Designing a Minibinder Against a GFA Family Protein

Our target was a GFA family protein from Roseobacteraceae, or possibly one domain of it. The site ran from the edge of a beta sheet, across a largely nonpolar surface, to a helix near the C-terminus.

Target sequence: MTLACHCLDCQRMSASAFSLGAMIPASGFRIVKGRPVARPLPGSRRHHFFCPLCMTLLFTKVEGADERVNVRVTLCDDSSWFTPFVETMTQDRLPWAVTPAVHSYDAFPTPAEFQRLLAEFARWGESG

The starting minibinder, 64 residues long: QVIRDKDGNVVFEVDDDDEDDEDDVLILITDEDGDPVIIIYMHADPEKRRFIVVDPNIYQLLAQ

Predicted structure:
Amino acid sequence: MTLACHCLDCQRMSASAFSLGAMIPASGFRIVKGRPVARPLPGSRRHHFFCPLCMTLLFTKVEGADERVNVRVTLCDDSSWFTPFVETMTQDRLPWAVTPAVHSYDAFPTPAEFQRLLAEFARWGESG
Amino acid sequence: QVIRDKDGNVVFEVDDDDEDDEDDVLILITDEDGDPVIIIYMHADPEKRRFIVVDPNIYQLLAQ
């Protein structure tokens, strides 16, 4: 599921109005070579992993939410396929930061809401 | 390292000379059948970097 997150941590980490990514099942995510680097602040549940060569943000793992990895898929050479389906943490949104997201959350969807969003996302992607 | 699609075609290959590079990063993202969907390859040489979608059905992966 594709998303845009407006939280302050995402704004700071991305140096942008929001971060972009896709929630990929952890079972399909593999680091085949190399050691991406994370230096989280103590107590932070979000671990942002960077390329050690150039500090490009590659993916984010959230402590306690191990089923999925938030991969920064707009890194793709052709990211024209990408549209955020869900936007989260709109309570932190910059007033001018508008996205085409179909669903907006003041905070985050619950686990039950997330499962419903996945089913909707599957249908939405088929129409594209 | 050689990555193949479901038809056996090579979709990505790390050169033998590049196997010594300690700073490169290769990330593979597969669907539930184990077929490649996304490859991210970070390398010091910009001509060797790849950020590619190898399966046009990427939305099926993202709906899992």

Every structure and outcome here was computed, and none has been tested at the bench.

At the start, the binder's third strand paired with the target's backbone between Gly28 and Lys33. Its fourth and fifth strands added nonpolar contacts, and its helix lay against the target's Trp81 and Phe121. At each step, a script made mutations in the best design so far, which we will call the template. Mutated residues always belong to the binder.

1. Valine in place of Asp24 and histidine in place of Tyr59 were predicted to strengthen binding. On the third strand, valine gave up a salt bridge with the target's Lys33 but still rested against it. In the helix, tyrosine had hydrogen-bonded to the backbone of target Trp81, whereas the smaller histidine bonded to the backbones of target Phe121 and Gly125. That may have secured the helix, though either mutation could explain the gain. Both entered the template.

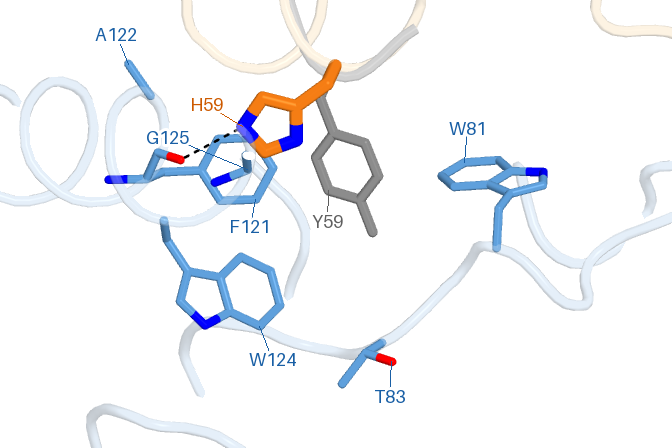
Histidine (orange) in place of Tyr59 (gray), with target residues in blue, including Trp81, Phe121 and Gly125. Dashes in these pictures mark polar contacts in a single prediction; the discussion ignores those that don't recur across predictions.

2. Next came histidine in place of Phe51 and arginine in place of His59. This binder was predicted to bind about as strongly as the template. On the fifth strand, histidine lost touch with target Val73 but hydrogen-bonded to target Asp77, while arginine lost the bonds His59 had made to the target's backbone. Gains and losses may have balanced, and the template stayed.

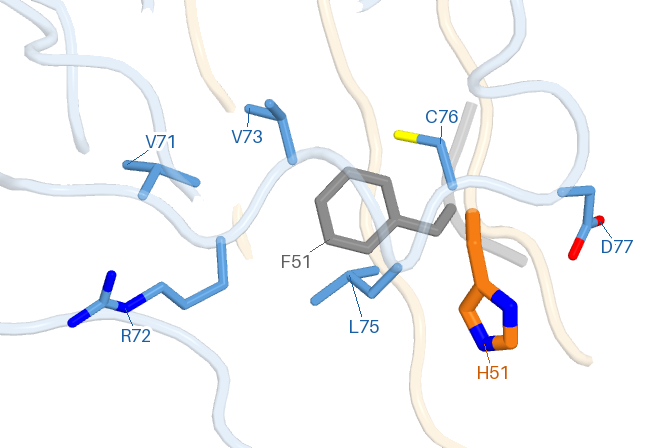
Histidine in place of Phe51, with target Val73, Leu75, Cys76 and Asp77.

3. With isoleucine in place of Leu26, isoleucine in place of Met42 and proline in place of His59, the modelled grip loosened. Position 26 kept its contacts. On the fourth strand, methionine had reached target Cys51, Thr56 and Leu58, but the shorter isoleucine reached only Cys51. Proline, which cannot donate a hydrogen bond, merely grazed the target. Either loss could have mattered, and nothing was kept.

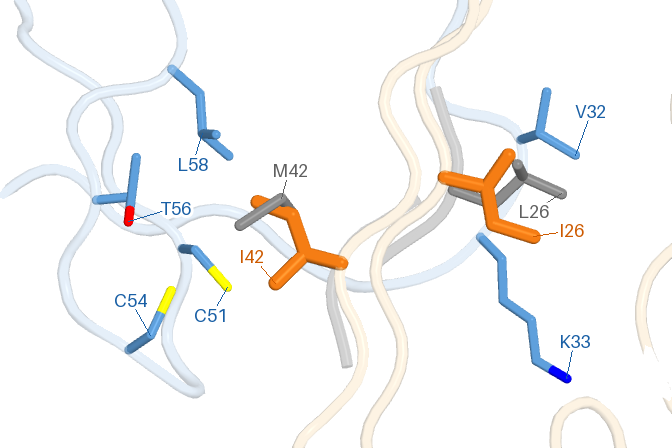
Isoleucines in place of Leu26 and Met42, with target Val32, Lys33, Cys51, Thr56 and Leu58.

4. After glycine in place of Val25, phenylalanine in place of Arg50 and histidine in place of Leu62, the computed interface was plausibly less stable. Glycine had no side chain to lay against target Pro36 and Pro52, and position 50 remained peripheral. Leu62 had nestled among target Ala22, Ile24, Trp81 and Phe121, a greasy pocket that the more polar histidine vacated. We stayed with the template.

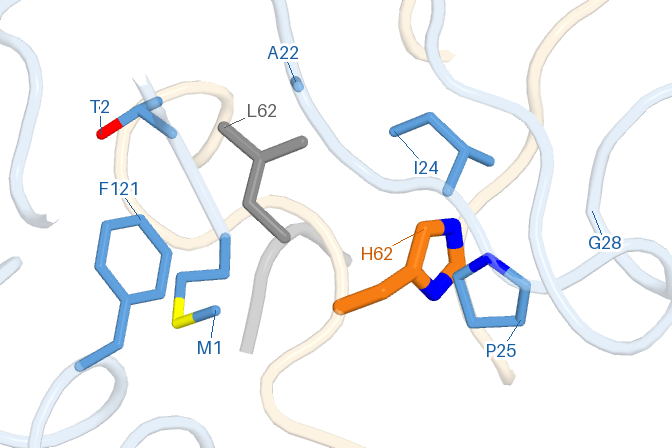
Histidine in place of Leu62, with target Met1, Ala22, Ile24 and Phe121.

5. With isoleucine in place of Leu26 and phenylalanine in place of Leu62, predicted binding was reduced. Isoleucine again preserved the strand pairing. Phenylalanine kept leucine's partners and added target Thr2 and Val73, although the binder's Ile29 lost touch with target Ile24. The ring may have crowded the pocket, but the contacts gave no clear explanation. Both mutations were dropped.

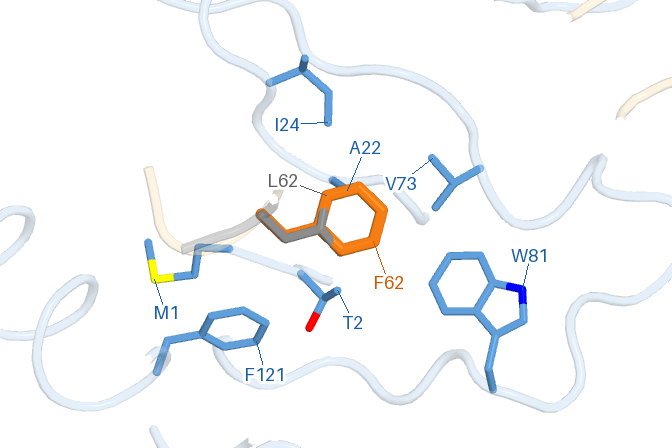
Phenylalanine in place of Leu62, with target Thr2, Val73, Trp81 and Phe121.

6. The binder carrying glutamate in place of Val24, lysine in place of Ile38 and tyrosine in place of His59 fell far below the template in predicted binding. Glutamate restored the salt bridge to target Lys33, but tyrosine lacked histidine's hydrogen bonds. Lysine, on the fourth strand, bonded to the backbone of target Leu75, perhaps paying to bring a charge near nonpolar surface that isoleucine had only brushed. The template stood.

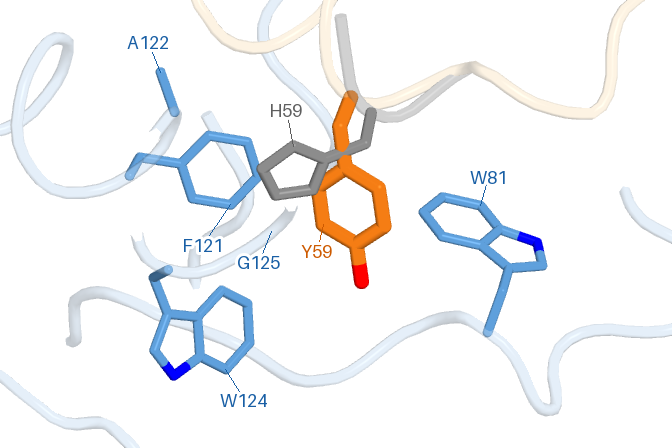
Tyrosine in place of His59, with target Phe121, Trp124 and Gly125.

7. Tyrosine in place of Phe51 and phenylalanine in place of Leu62 weakened predicted binding. Tyrosine traded side-chain contact with target Val73 for Asp77, while phenylalanine again filled the pocket and reached Val73. Phenylalanine at 62 had now appeared in two poorer designs, which suggested a poor fit without isolating it. Neither mutation was retained.

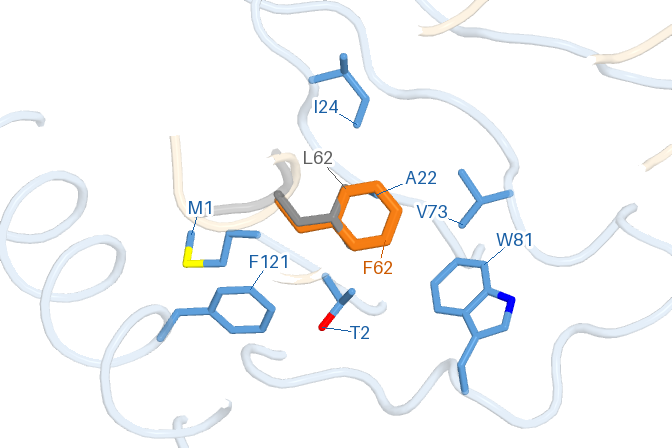
Phenylalanine in place of Leu62, with target Ala22, Ile24, Val73 and Trp81.

8. We then evaluated serine in place of Asp21 and arginine in place of Ile29. This binder was expected to bind more weakly than the template. Serine removed a loop's salt bridge to target Lys33. Ile29 had lain against target Ile24, Phe29 and Val71, whereas arginine left that nonpolar patch and sat near target Arg30, where like charges probably repelled. The binder shifted on the target, and the variant was set aside.

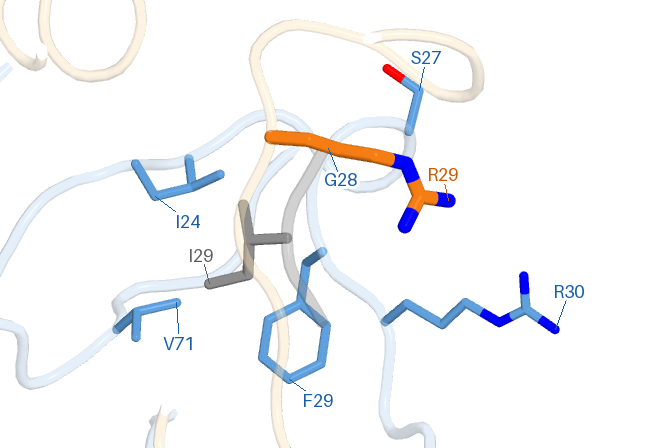
Arginine in place of Ile29, with target Ile24, Phe29, Arg30 and Val71.

9. The predicted grip loosened with alanine in place of Val24, arginine in place of Ile58 and aspartate in place of Leu61. Alanine still touched target Lys33. In the helix, Ile58 had leaned on target Trp81 and Leu61 on target Ile24, and neither charged replacement found a lasting partner. Stripping that nonpolar face was the likelier cause. The template was unchanged.

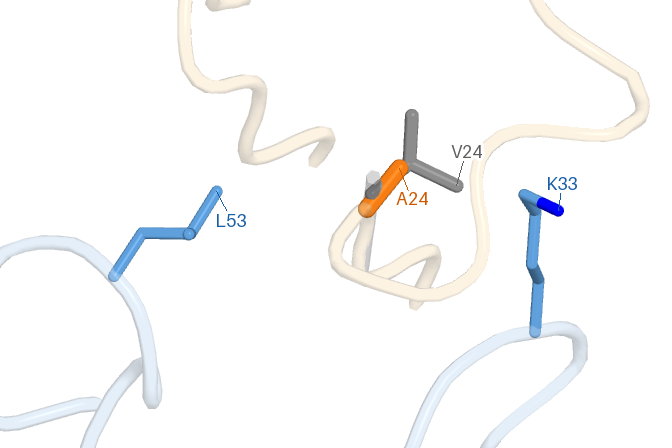
Alanine in place of Val24, with target Lys33 and Leu53.

10. After aspartate in place of Glu22, valine in place of Ala63 and tyrosine in place of Gln64, the modelled interface was plausibly less stable. Position 22 still skimmed target Leu53, valine kept target Phe121 and Ala122, and tyrosine kept target Pro25 and Arg68. Such similar contacts did not explain the decline, and nothing went forward.

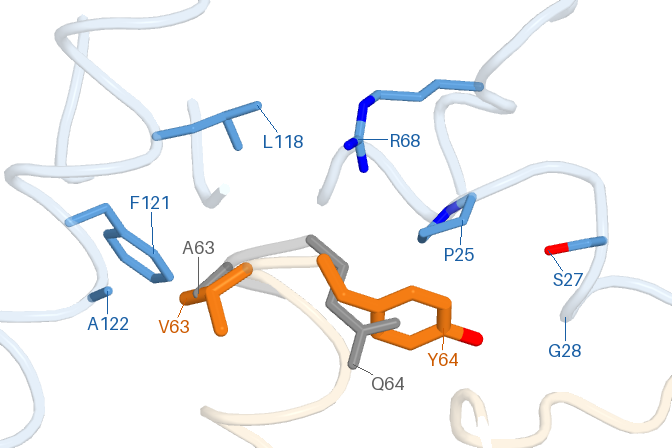
Tyrosine in place of Gln64 and valine in place of Ala63, with target Pro25, Arg68, Phe121 and Ala122.

11. With valine in place of Phe51, predicted binding was enhanced. Valine gave up target Val73 but held on to Leu75, Cys76 and the backbone pairing with Asp77, while the binder's Ile40 came against target Leu75. As the only mutation, it earned the credit. Valine favors beta strands, and its compact side chain may have let the sheet settle closer. It joined the template.

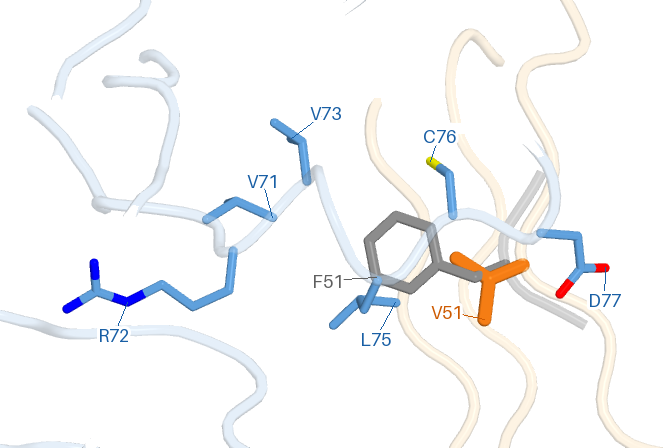
Valine in place of Phe51, with target Val73, Leu75, Cys76 and Asp77.

12. The binder carrying proline in place of Ala44 and lysine in place of Arg50 roughly matched the template in predicted binding. From its loop, proline made fuller contact with target Leu53, while lysine, like arginine, hardly reached target Asp77. The added contact apparently bought little, so the template remained.

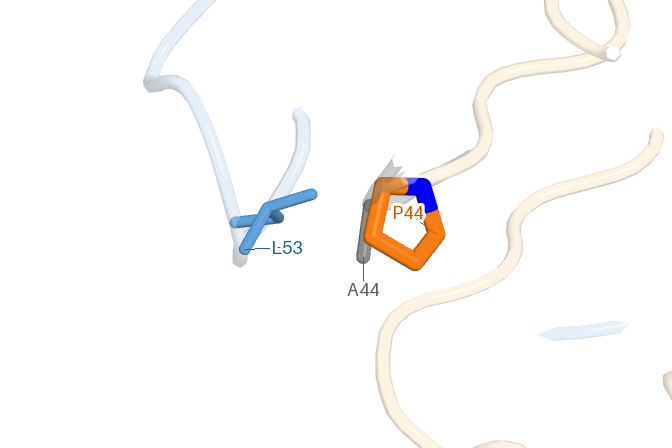
Proline in place of Ala44, with target Leu53.

13. Leucine in place of Ile58 left predicted binding about as it was. Both isomers rested on target Trp81, whose broad ring seemed to accept either shape. The mutation was not adopted at this step.

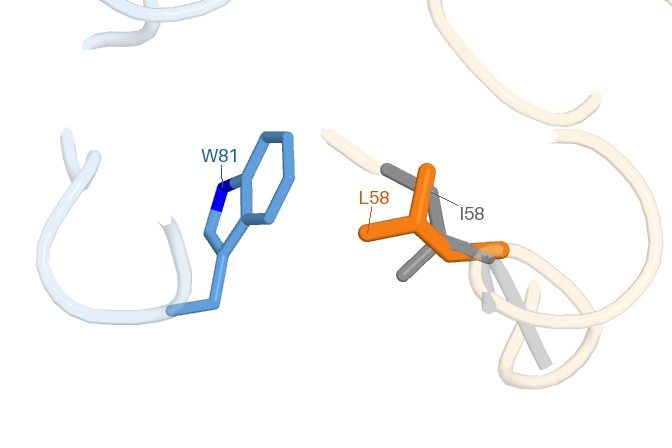
Leucine in place of Ile58, with target Trp81.

14. Next we evaluated isoleucine in place of Val51 and lysine in place of Leu62. This binder was predicted to bind far more weakly than the template. Isoleucine reproduced valine's contacts. Lysine, however, lost target Trp81 and Phe121 and the backbone bond to target Met1, and the binder's His59 lost its hydrogen bonds too. A charge at the nonpolar pocket probably unseated the helix. Both mutations were discarded.

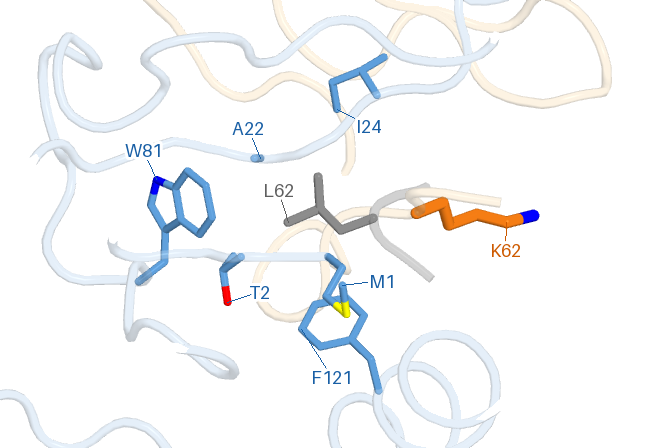
Lysine in place of Leu62, with target Met1, Ala22, Trp81 and Phe121.

15. With lysine in place of Arg50 alone, the computed grip neither tightened nor loosened appreciably. Both positive side chains only brushed target Asp77 from the fifth strand, and no other contact changed. We kept the template.

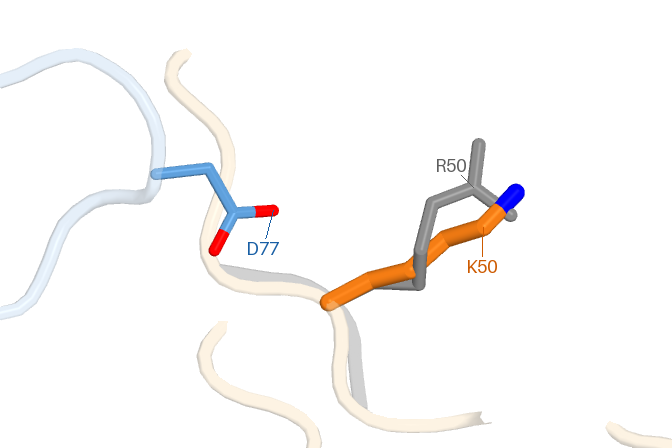
Lysine in place of Arg50, with target Asp77.

16. After methionine in place of Leu26, tyrosine in place of Leu28 and glutamine in place of Ile29, the predicted interface was plausibly far less stable. The leucines had paired with the backbone of target Arg30, Val32 and Lys33, and Ile29 had touched target Val71. The variant could not be placed reliably on the target, so we had no new contacts to read. Presumably the central strand had been disrupted, and nothing was kept.

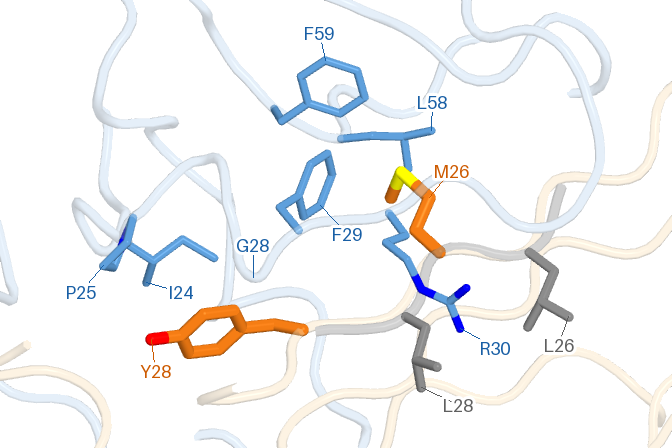
Methionine in place of Leu26 and tyrosine in place of Leu28, with target Phe29, Arg30, Leu58 and Phe59.

17. With lysine in place of Arg50, serine in place of Asp55 and leucine in place of Ile58, expected binding was enhanced. Lysine stayed peripheral, leucine stayed on target Trp81, and loop position 55 had no lasting target contact before or after. Elsewhere, the binder's His59 gained a hydrogen bond to the backbone of target Ala122, and its Asp16 gained one to target Lys33. Since the lysine and leucine had each been neutral alone, the serine or the combination probably helped indirectly. All three entered the template.

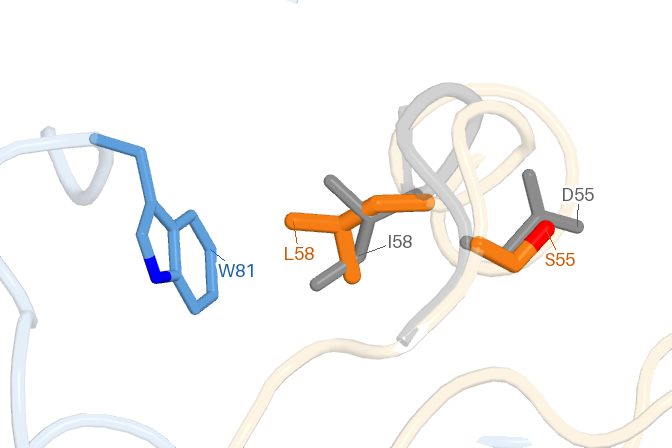
Leucine in place of Ile58 and serine in place of Asp55, with target Trp81.

18. The binder carrying tyrosines in place of Leu26 and Leu58 underperformed the template in predicted binding. The first kept the strand pairing and added contact with target Lys33, and the second still met target Trp81. However, the hydrogen bonds gained in the previous step disappeared, perhaps because the bulkier rings displaced nearby residues. The template held.

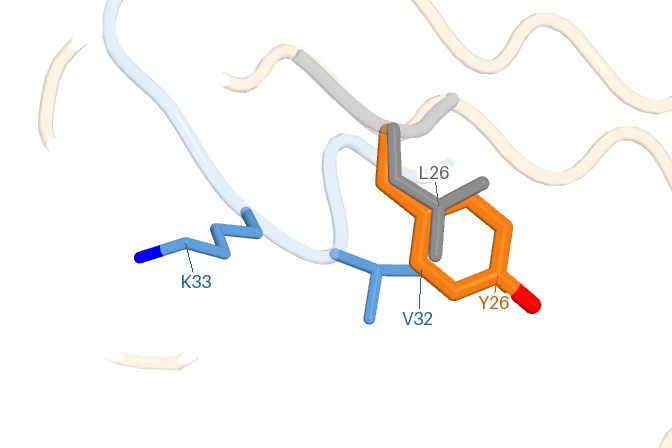
Tyrosine in place of Leu26, with target Val32 and Lys33.

19. Tryptophan in place of Asp16, phenylalanine in place of Ile40 and methionine in place of Leu62 were predicted to weaken binding. Tryptophan lay against target Lys33 but forfeited aspartate's salt bridge and hydrogen bond. Phenylalanine added contact with target Val71, and methionine with target Thr2 and Ala22. The extra nonpolar contact apparently did not repay the losses, though no single mutation could be blamed. None was kept.

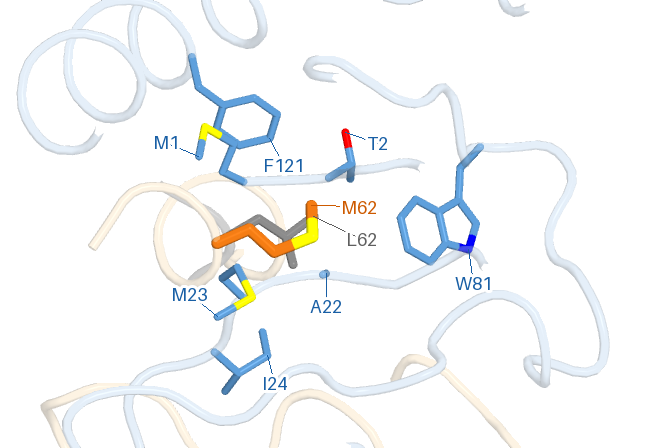
Methionine in place of Leu62, with target Thr2, Ala22, Trp81 and Phe121.

The best design overall came from step 17: QVIRDKDGNVVFEVDDDDEDDEDVVLILITDEDGDPVIIIYMHADPEKRKVIVVSPNLHQLLAQ

It carried Val24, Lys50, Val51, Ser55, Leu58 and His59. Its interface was modelled with confidence, and its predicted binding was far better than at the start.

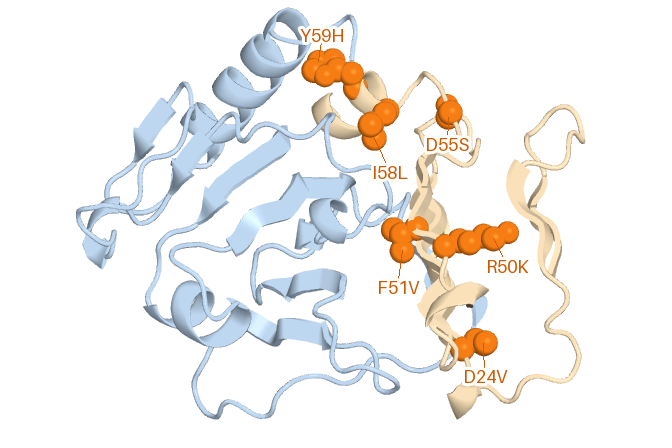
The final complex, with the target pale blue, the binder pale orange and the side chains that differ from the start as orange spheres.

So what did this target want from a binder? The predictions favored a strand paired along the target's sheet edge through binder positions 26, 28 and 30, with nonpolar Val25, Ile27 and Ile29 covering the adjoining surface. Alongside it, they favored a long methionine at 42 and a compact valine at 51, the only improvement traced to a single mutation.

In the binder's helix, they favored aliphatic side chains at 58 and 61, a histidine at 59 that could bond to the target's backbone, and leucine at 62 against target Trp81 and Phe121. Every design that replaced that leucine fared worse, although each carried other mutations too. The predictions argued against charges at binder positions 29, 38, 58, 61 and 62, and against adding bulk simply to touch more of the target, since larger side chains repeatedly gained contacts in designs expected to bind less well.